Recognition of a ChaN domain protein by a minibinder

An arginine, with a long hydrocarbon stem and a charged tip, stood out at the binding site of the target, a haem-binding uptake Tiki superfamily ChaN domain-containing protein from Pseudomonadota. Around it lay several methionines and a loop rich in polar groups. The starting binder had 65 residues, forming three helices and a long acidic loop. All structures and binding effects here are computed estimates that await experimental confirmation.

Target sequence: MKTPFLIIIALALPLAHAEPTGTIYQTATGQTLTPVQLAEQLKQADIVLIGEEHDNPQHHATQQWLLEHTNRHTGSTILEMLAPEQQQPINEVQTWFHQGGKSGMRSLAGKINWNMTWDWSQYQNVMRTLLTQTPAIVSGSPSRSELAANQNFAPQGKFASQAKVQTALSQIISNHHGGGNMVAMQQYKDFRMAQALLQSPKPAWLIAGNIHASKQLGVPLFLQDAGFSGSLKVLLLSSKDNEIDKQHADYIWLF

Starting binder: NDELEALFYRVFMRYLESDDDDDDDDGDDDAGNRFFIRLFRLEGVDVDPDSKRLVRELKRFFRKV

Co-folded model of the target and the binder:
């Protein structure tokens, strides 16, 4: 027995009811969680970091599901994929959507000045979800010129400057290239994203690559260096080909 | 290989020094790929416009940072 209205809501709500697959570990206990249980725990934090493998569509679908299911009414979302050049266009489009504006998906990339180093087809659904919601959308990355100006960045705080962090980042990134500054630029981006999280309305969520979100290697170290004392939760999204050690996150979602 | 990654680093640094890309008004990943093919050409590398593998690998390199 189905009514037309109930069928439409059920079909329109498969995004709300279509849970991502995979296994969610809570690293402190080794226990597994359902997606709904995870979402409820993430809603309690002042800052949430959600990692990704950038070219994994399952990870982007999972991020979209989390944003839609939690449906925060206040706060902010910071994205690695956004730089200052996107900030004003995004603010204008978000306001326009809330006033009843509508856009096709393809034209939306142009309206927000999307950066083509990030494949729009991977992020278009997450971006549309964010633009229809009320939390502020905040650039996490520096501009191109700001990053170039900081290519010799050295972290000054106790946690981010540890030699073991420098060594691990160097091994992951490989510095055999003819410029040798990629670890410094990686850490400058982490510093910038940490500042954006600290300065943005709470609850503040970051979407970034797994290394940027890592409690061992990334943004959390800069939050510690800044003296952040609120609640922080780190969710990393992995795959069977890229297993993640427990120390990096509070939750690991394995697909 | 080290020579390919050294090329990617040079292309990345050229990208950081370039102006904002305004060729994405279609919201088309192919328009973005043509931009990167032009950056390779400025470094003296001729990229087959029908093959997207090298641009995809360059983008993965960019995203390491």

At the outset, the binder's first helix and acidic loop met that arginine, R144. Its second and third helices reached the target loop from M116 to D119, and its C-terminus rested against target M182 and M185. Each variant was made from the best design up to that point, called the parent sequence, and compared with it.

1. Next to the parent sequence, the F62I variant was predicted to bind the target better. In the third helix, isoleucine lay against target T117 just as phenylalanine had. The smaller, branched side chain may have let its neighbours settle differently: binder Y15 now hydrogen-bonded to T117 and L16 reached target L147, although R63 lost a salt bridge to target D119. The swap was carried forward.

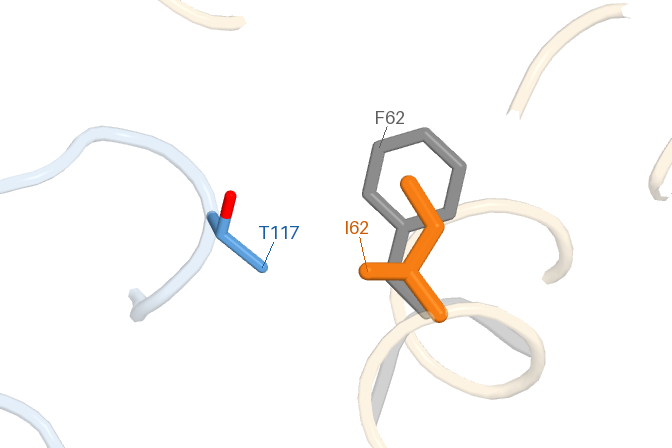
Close-up of F62I beside target T117, with the old side chain gray, the new one orange and target residues blue. Here and below, any dashes link polar atoms that lie close in one sampled model; the text follows the consensus of the predictions, so the two can differ.

2. The binder with N1L/Y9F was expected to bind less avidly than the parent sequence. Position 1 made no lasting contact as either residue. In the first helix, Y9 had leaned on target M182 and hydrogen-bonded to N181, and phenylalanine kept only the nonpolar contact. The missing hydroxyl was a plausible cause, though it was not tested alone. Both swaps were dropped.

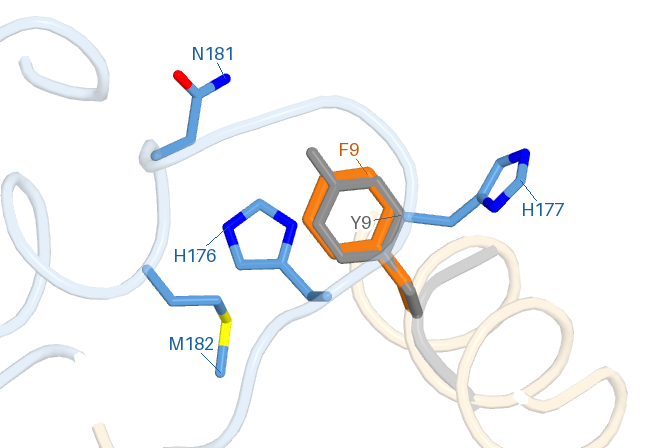
Y9F with target H176, H177, N181 and M182.

3. With D20E/V65I, predicted binding improved greatly. In the loop, D20 had formed a salt bridge with target R144 but also sat near the like-charged E85. E20 left that unfavourable neighbour and held R144 through a backbone hydrogen bond, while binder D21 took up the salt bridge. At the C-terminus, I65 kept valine's contacts with target M182 and M185 and its backbone hydrogen bonds to K189 and H212. Less repulsion and fuller packing may both have helped, and the pair entered the parent sequence.

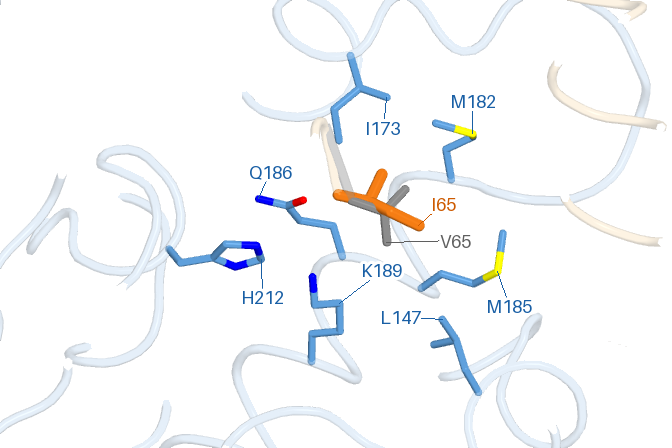
V65I with target M182, M185, K189, H212 and their neighbours.

4. Predicted affinity for the A31Y/R60A variant fell steeply. The small loop residue A31 had fitted against target M116, which tyrosine only grazed. In the third helix, alanine could not replace the salt bridge from R60 to target D55. Either loss could have mattered, and neither swap was kept.

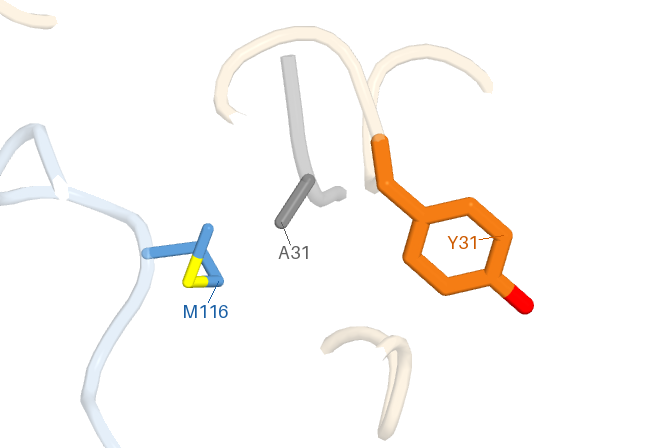
A31Y beside target M116.

5. The helical swaps L16E/R63Q in the binder greatly weakened predicted binding. L16 had rested on target R144 and L147. R63 had paired with target D55 and D119, hydrogen-bonded to the T117 backbone and lain against W118. The variant could not be placed reliably on the target, so its new contacts were unknown. A charge at a nonpolar contact and a lost charge between two acids were both likely liabilities, and it was discarded.

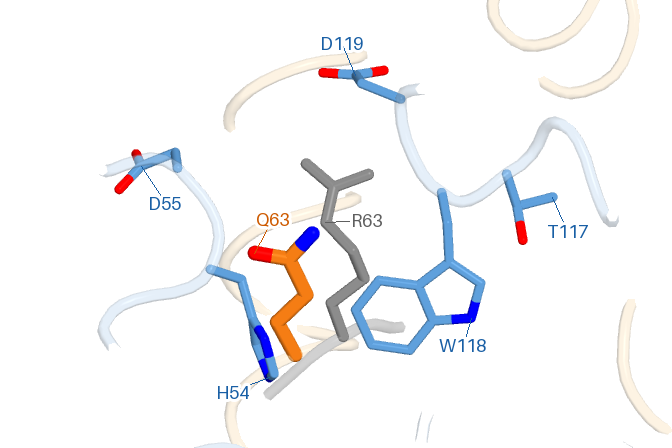
R63Q with target H54, D55, T117, W118 and D119.

6. Compared with the parent sequence, the F12N/I65Q variant was predicted to bind far worse. F12 in the first helix and I65 at the C-terminus had both covered target M185, with I65 also touching M182. No dependable binding arrangement emerged, perhaps because polar amides were poor partners for these methionines. The parent sequence stood.

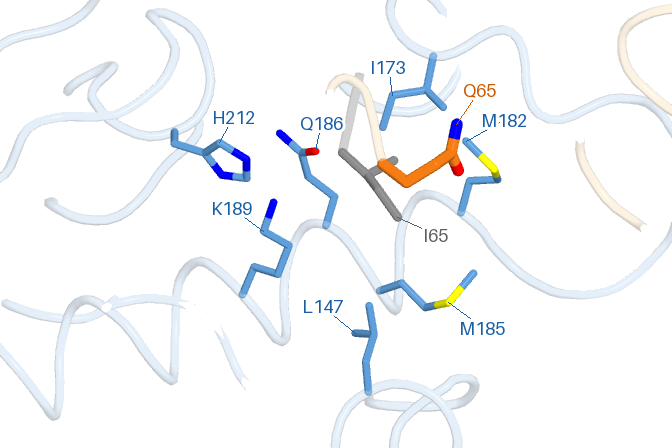
I65Q, laid onto the earlier design's pose, with target M182, M185, K189 and H212.

7. The binder with D21Q/K59R was expected to bind much less avidly. Neutral Q21 gave up the loop's salt bridge to target R144. In the third helix, K59 had hydrogen-bonded to the target's M116 backbone and lain along T117, whereas arginine paired with D119 instead. The new salt bridge apparently did not make up for what was lost, and the pair was set aside.

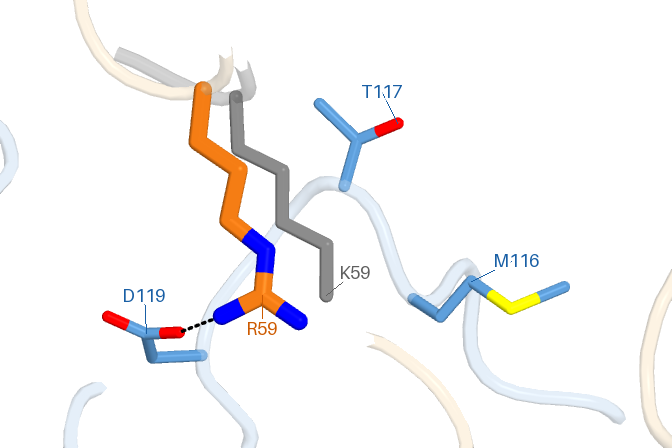
K59R with target M116, T117 and D119.

8. With S18W/K64H, modelled binding weakened sharply. Loop position 18 only brushed target R144, and third-helix position 64 only brushed Q186, both before and after, so direct contacts did not explain the result. Indirect effects were possible, since binder Y15 stopped lying against target M116 and T117 and E20 came near the like-charged E85. Neither swap was retained.

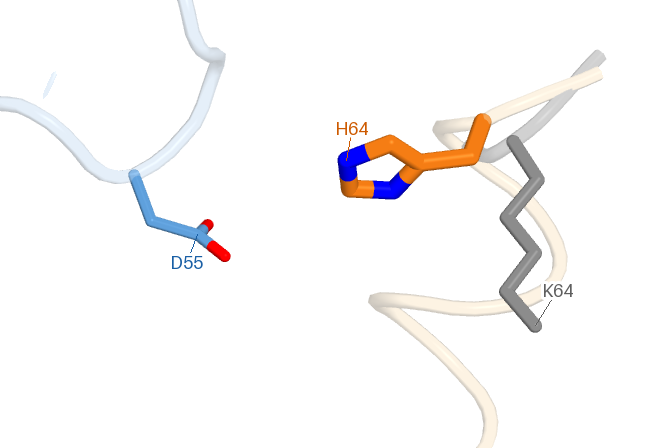
K64H with target D55.

9. Predicted affinity for the L16E/G27A variant dropped far below that of the parent sequence. The loop residue G27 had made only glancing contact with target R106, A109 and W120, and the variant had no trustworthy placement. This second such result with L16E suggested that glutamate suited the spot beside target L147 poorly, despite the nearby R144, though losing a flexible glycine could also have contributed. The variant was dropped.

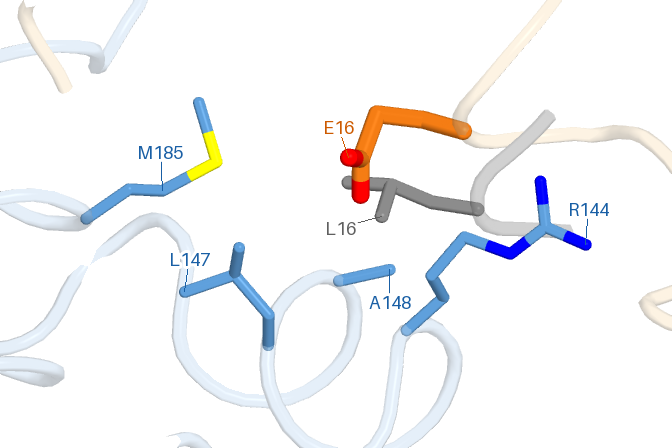
L16E with target R144, L147, A148 and M185.

10. The adjacent first-helix swaps Y15M/L16Q in the binder greatly weakened predicted binding. Y15 had spread across target M116, T117 and R144, with a backbone hydrogen bond to the last, while L16 had met R144 and L147. Both replacements merely skimmed the surface. These flexible side chains probably fitted less well than a broad ring and a compact hydrocarbon, and they were not kept.

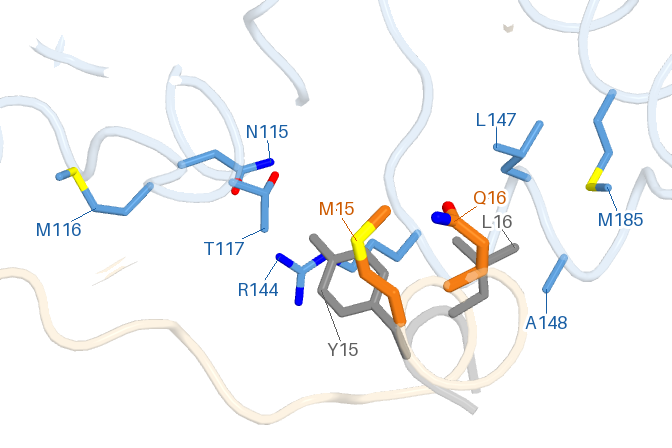
Y15M/L16Q with target M116, T117, R144, L147 and their neighbours.

11. Next to the parent sequence, the F12H/S18Y variant was computed to bind far worse. Histidine lost the contact that F12 had made with target M185 and hardly reached M182. Tyrosine at position 18, like serine, scarcely met target R144. The more polar ring at position 12 was a likely cause, although bulk at 18 had also accompanied a decline in variant 8. Both swaps were discarded.

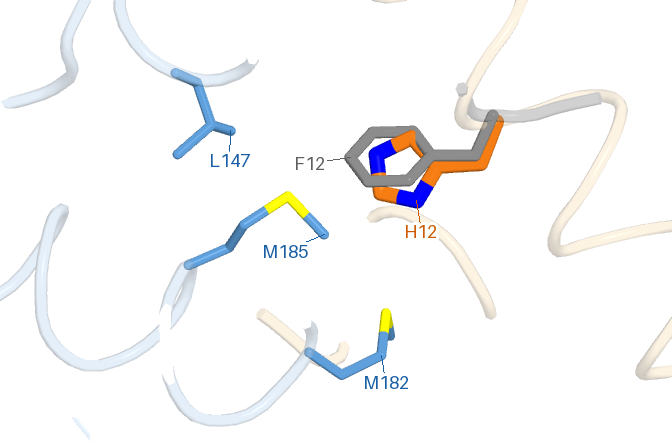
F12H with target L147, M182 and M185.

12. The binder with D2A/F36Y was expected to bind less avidly than the parent sequence. At the start of the first helix, alanine lost the hydrogen bond from D2 to target H177. In the second helix, tyrosine traded the contact of F36 with target M116 for hydrogen bonds to T117, and binder Y15 also left M116. The added polar bonds may have been a poor exchange for covering the methionine. The parent sequence was unchanged.

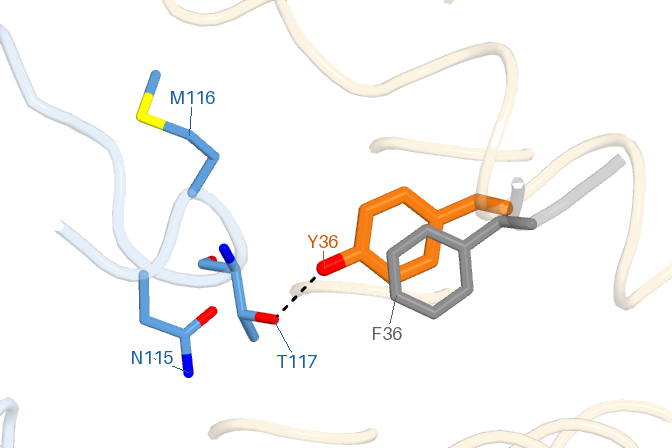
F36Y with target N115, M116 and T117.

13. With D2E, predicted binding held about steady. The longer acid lay against target H176 and no longer bonded to H177, and binder D21 lost its salt bridge to target R144. Neither interaction therefore seemed essential, which pointed toward the accompanying swaps as the larger costs in variants 7 and 12. D2E was not adopted.

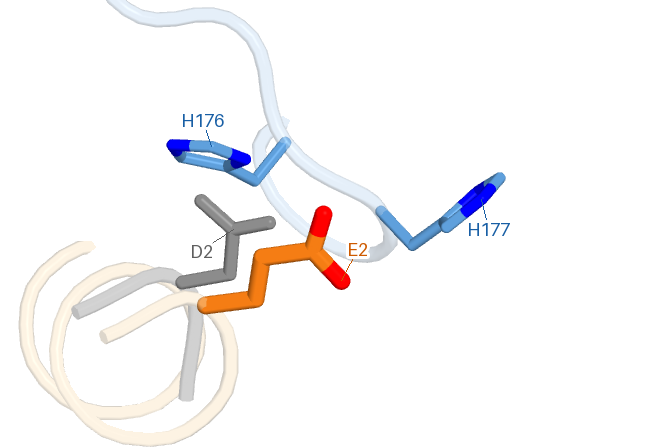
D2E with target H176 and H177.

14. Predicted affinity for the D21E/F36L variant went down sharply. E21 kept the charge but not the salt bridge to target R144, and L36 touched target T117 in place of M116. Binder Y15, F35 and K59 all lost contacts with M116 too. Given variant 13, this withdrawal from the methionine seemed the likelier explanation. The pair was dropped.

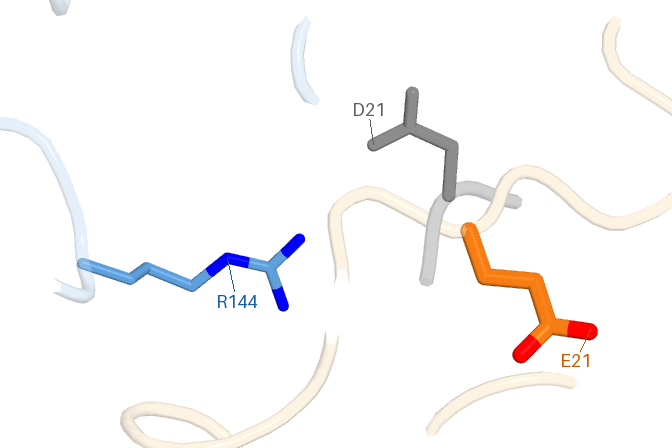
D21E beside target R144.

15. The first-helix swaps D2E/A6G in the binder left predicted binding essentially as it was. D2 had bonded to target H177 and A6 had brushed it, but neither replacement made a persistent contact. This end of the helix appeared to contribute little, and the parent sequence stayed.

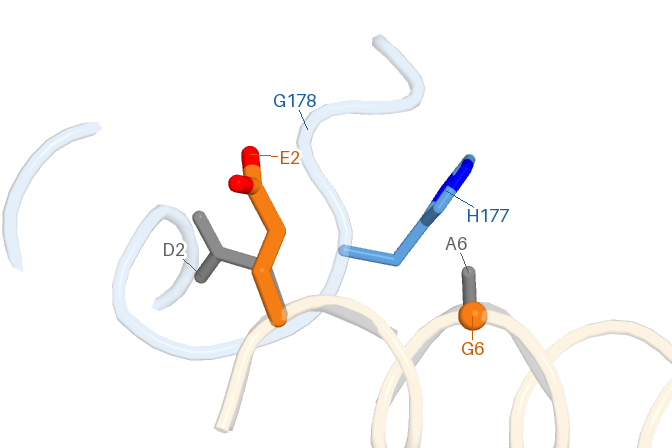
D2E/A6G with target H177 and G178.

16. Relative to the parent sequence, the F12Y/K59I variant was predicted to bind far worse. Tyrosine preserved the contact with target M185. Isoleucine, with no side-chain amine, lost the hydrogen bond from K59 to the target's M116 backbone and hardly met T117. That loss echoed variant 7, although a cost from the new hydroxyl at position 12 could not be excluded. Neither swap was kept.

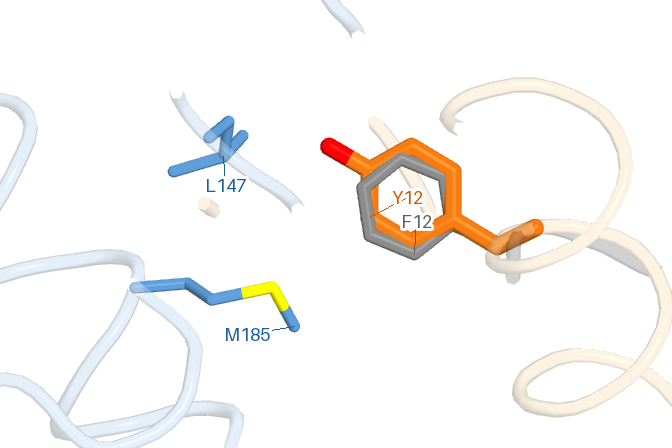
F12Y with target L147 and M185.

17. The binder with D23T/K64S was expected to bind more avidly than the parent sequence. D23 had lacked a stable contact, whereas threonine rested on target N113. Binder D22 gained a hydrogen bond to target N115 and a backbone-to-backbone bond with M116. Serine at position 64, like lysine, scarcely reached target Q186. Removing one charge from a crowded acidic run may have helped the loop settle, though the two swaps were not separated. Both were carried forward.

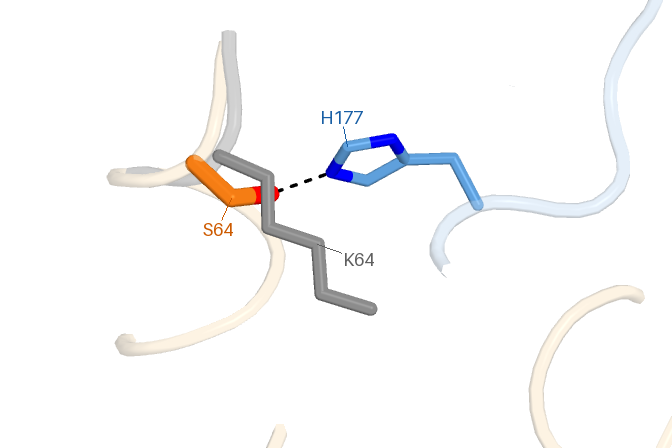
K64S with target H177.

18. With I65F, predicted binding was about unchanged. Phenylalanine kept the contact with target M182 and the backbone hydrogen bond to K189, but lost those with M185, Q186 and H212. The contacts did not explain why these losses cost so little, though the position evidently tolerated a larger nonpolar group. Isoleucine was retained.

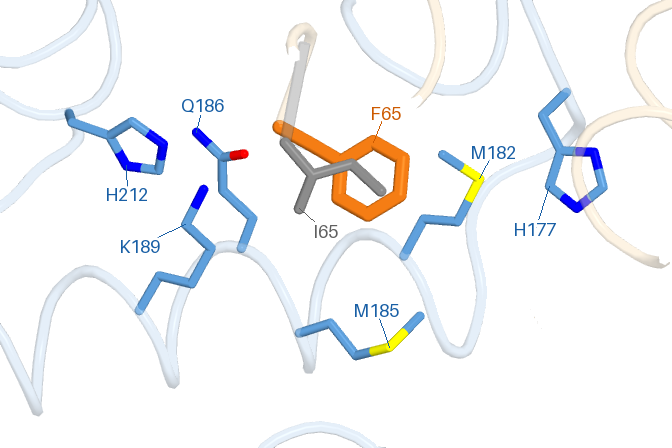
I65F with target M182, M185, Q186, K189 and H212.

The best design overall was variant 17, carrying D20E/D23T/F62I/K64S/V65I. It was predicted to bind far better than the starting binder, and its interface was modelled with confidence.

Final binder: NDELEALFYRVFMRYLESDEDDTDDDGDDDAGNRFFIRLFRLEGVDVDPDSKRLVRELKRFIRSI

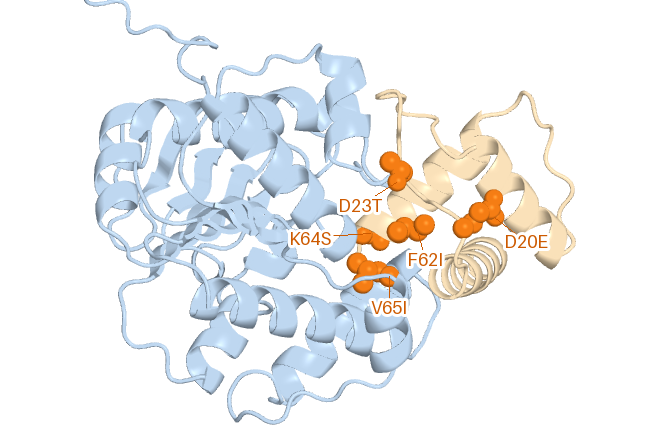
The whole final complex, with the target pale blue, the binder pale orange and the side chains that differ from the start as orange spheres.

Overall, the predictions favoured nonpolar cover for the target's methionines and L147, with polar partners placed around them, although most of the evidence came from paired swaps. Target M182 and M185 were well served by Y9, F12, F61 and a hydrophobic residue at binder position 65, whose backbone bonded to target K189 and H212. Around target R144 and L147, the favoured arrangement was a tyrosine at 15, a leucine at 16 and hydrogen bonds from the loop backbone, with a salt bridge from D22 in the final design.

Along the target loop from N113 to D119, the predictions favoured phenylalanine at binder position 36 against M116, isoleucine at 62 against T117, lysine at 59 for the M116 backbone and a neutral threonine at 23. Arginines at 60 and 63 supplied the positive charge for target D55, with R63 also reaching D119. Binder positions 2 and 6 appeared tolerant. The changes to avoid, by these predictions, were polar residues at 12, 16 or 65, bulky rings at 18 or 31, replacement of the three basic residues at 59, 60 and 63, and an acid placed close to target E85.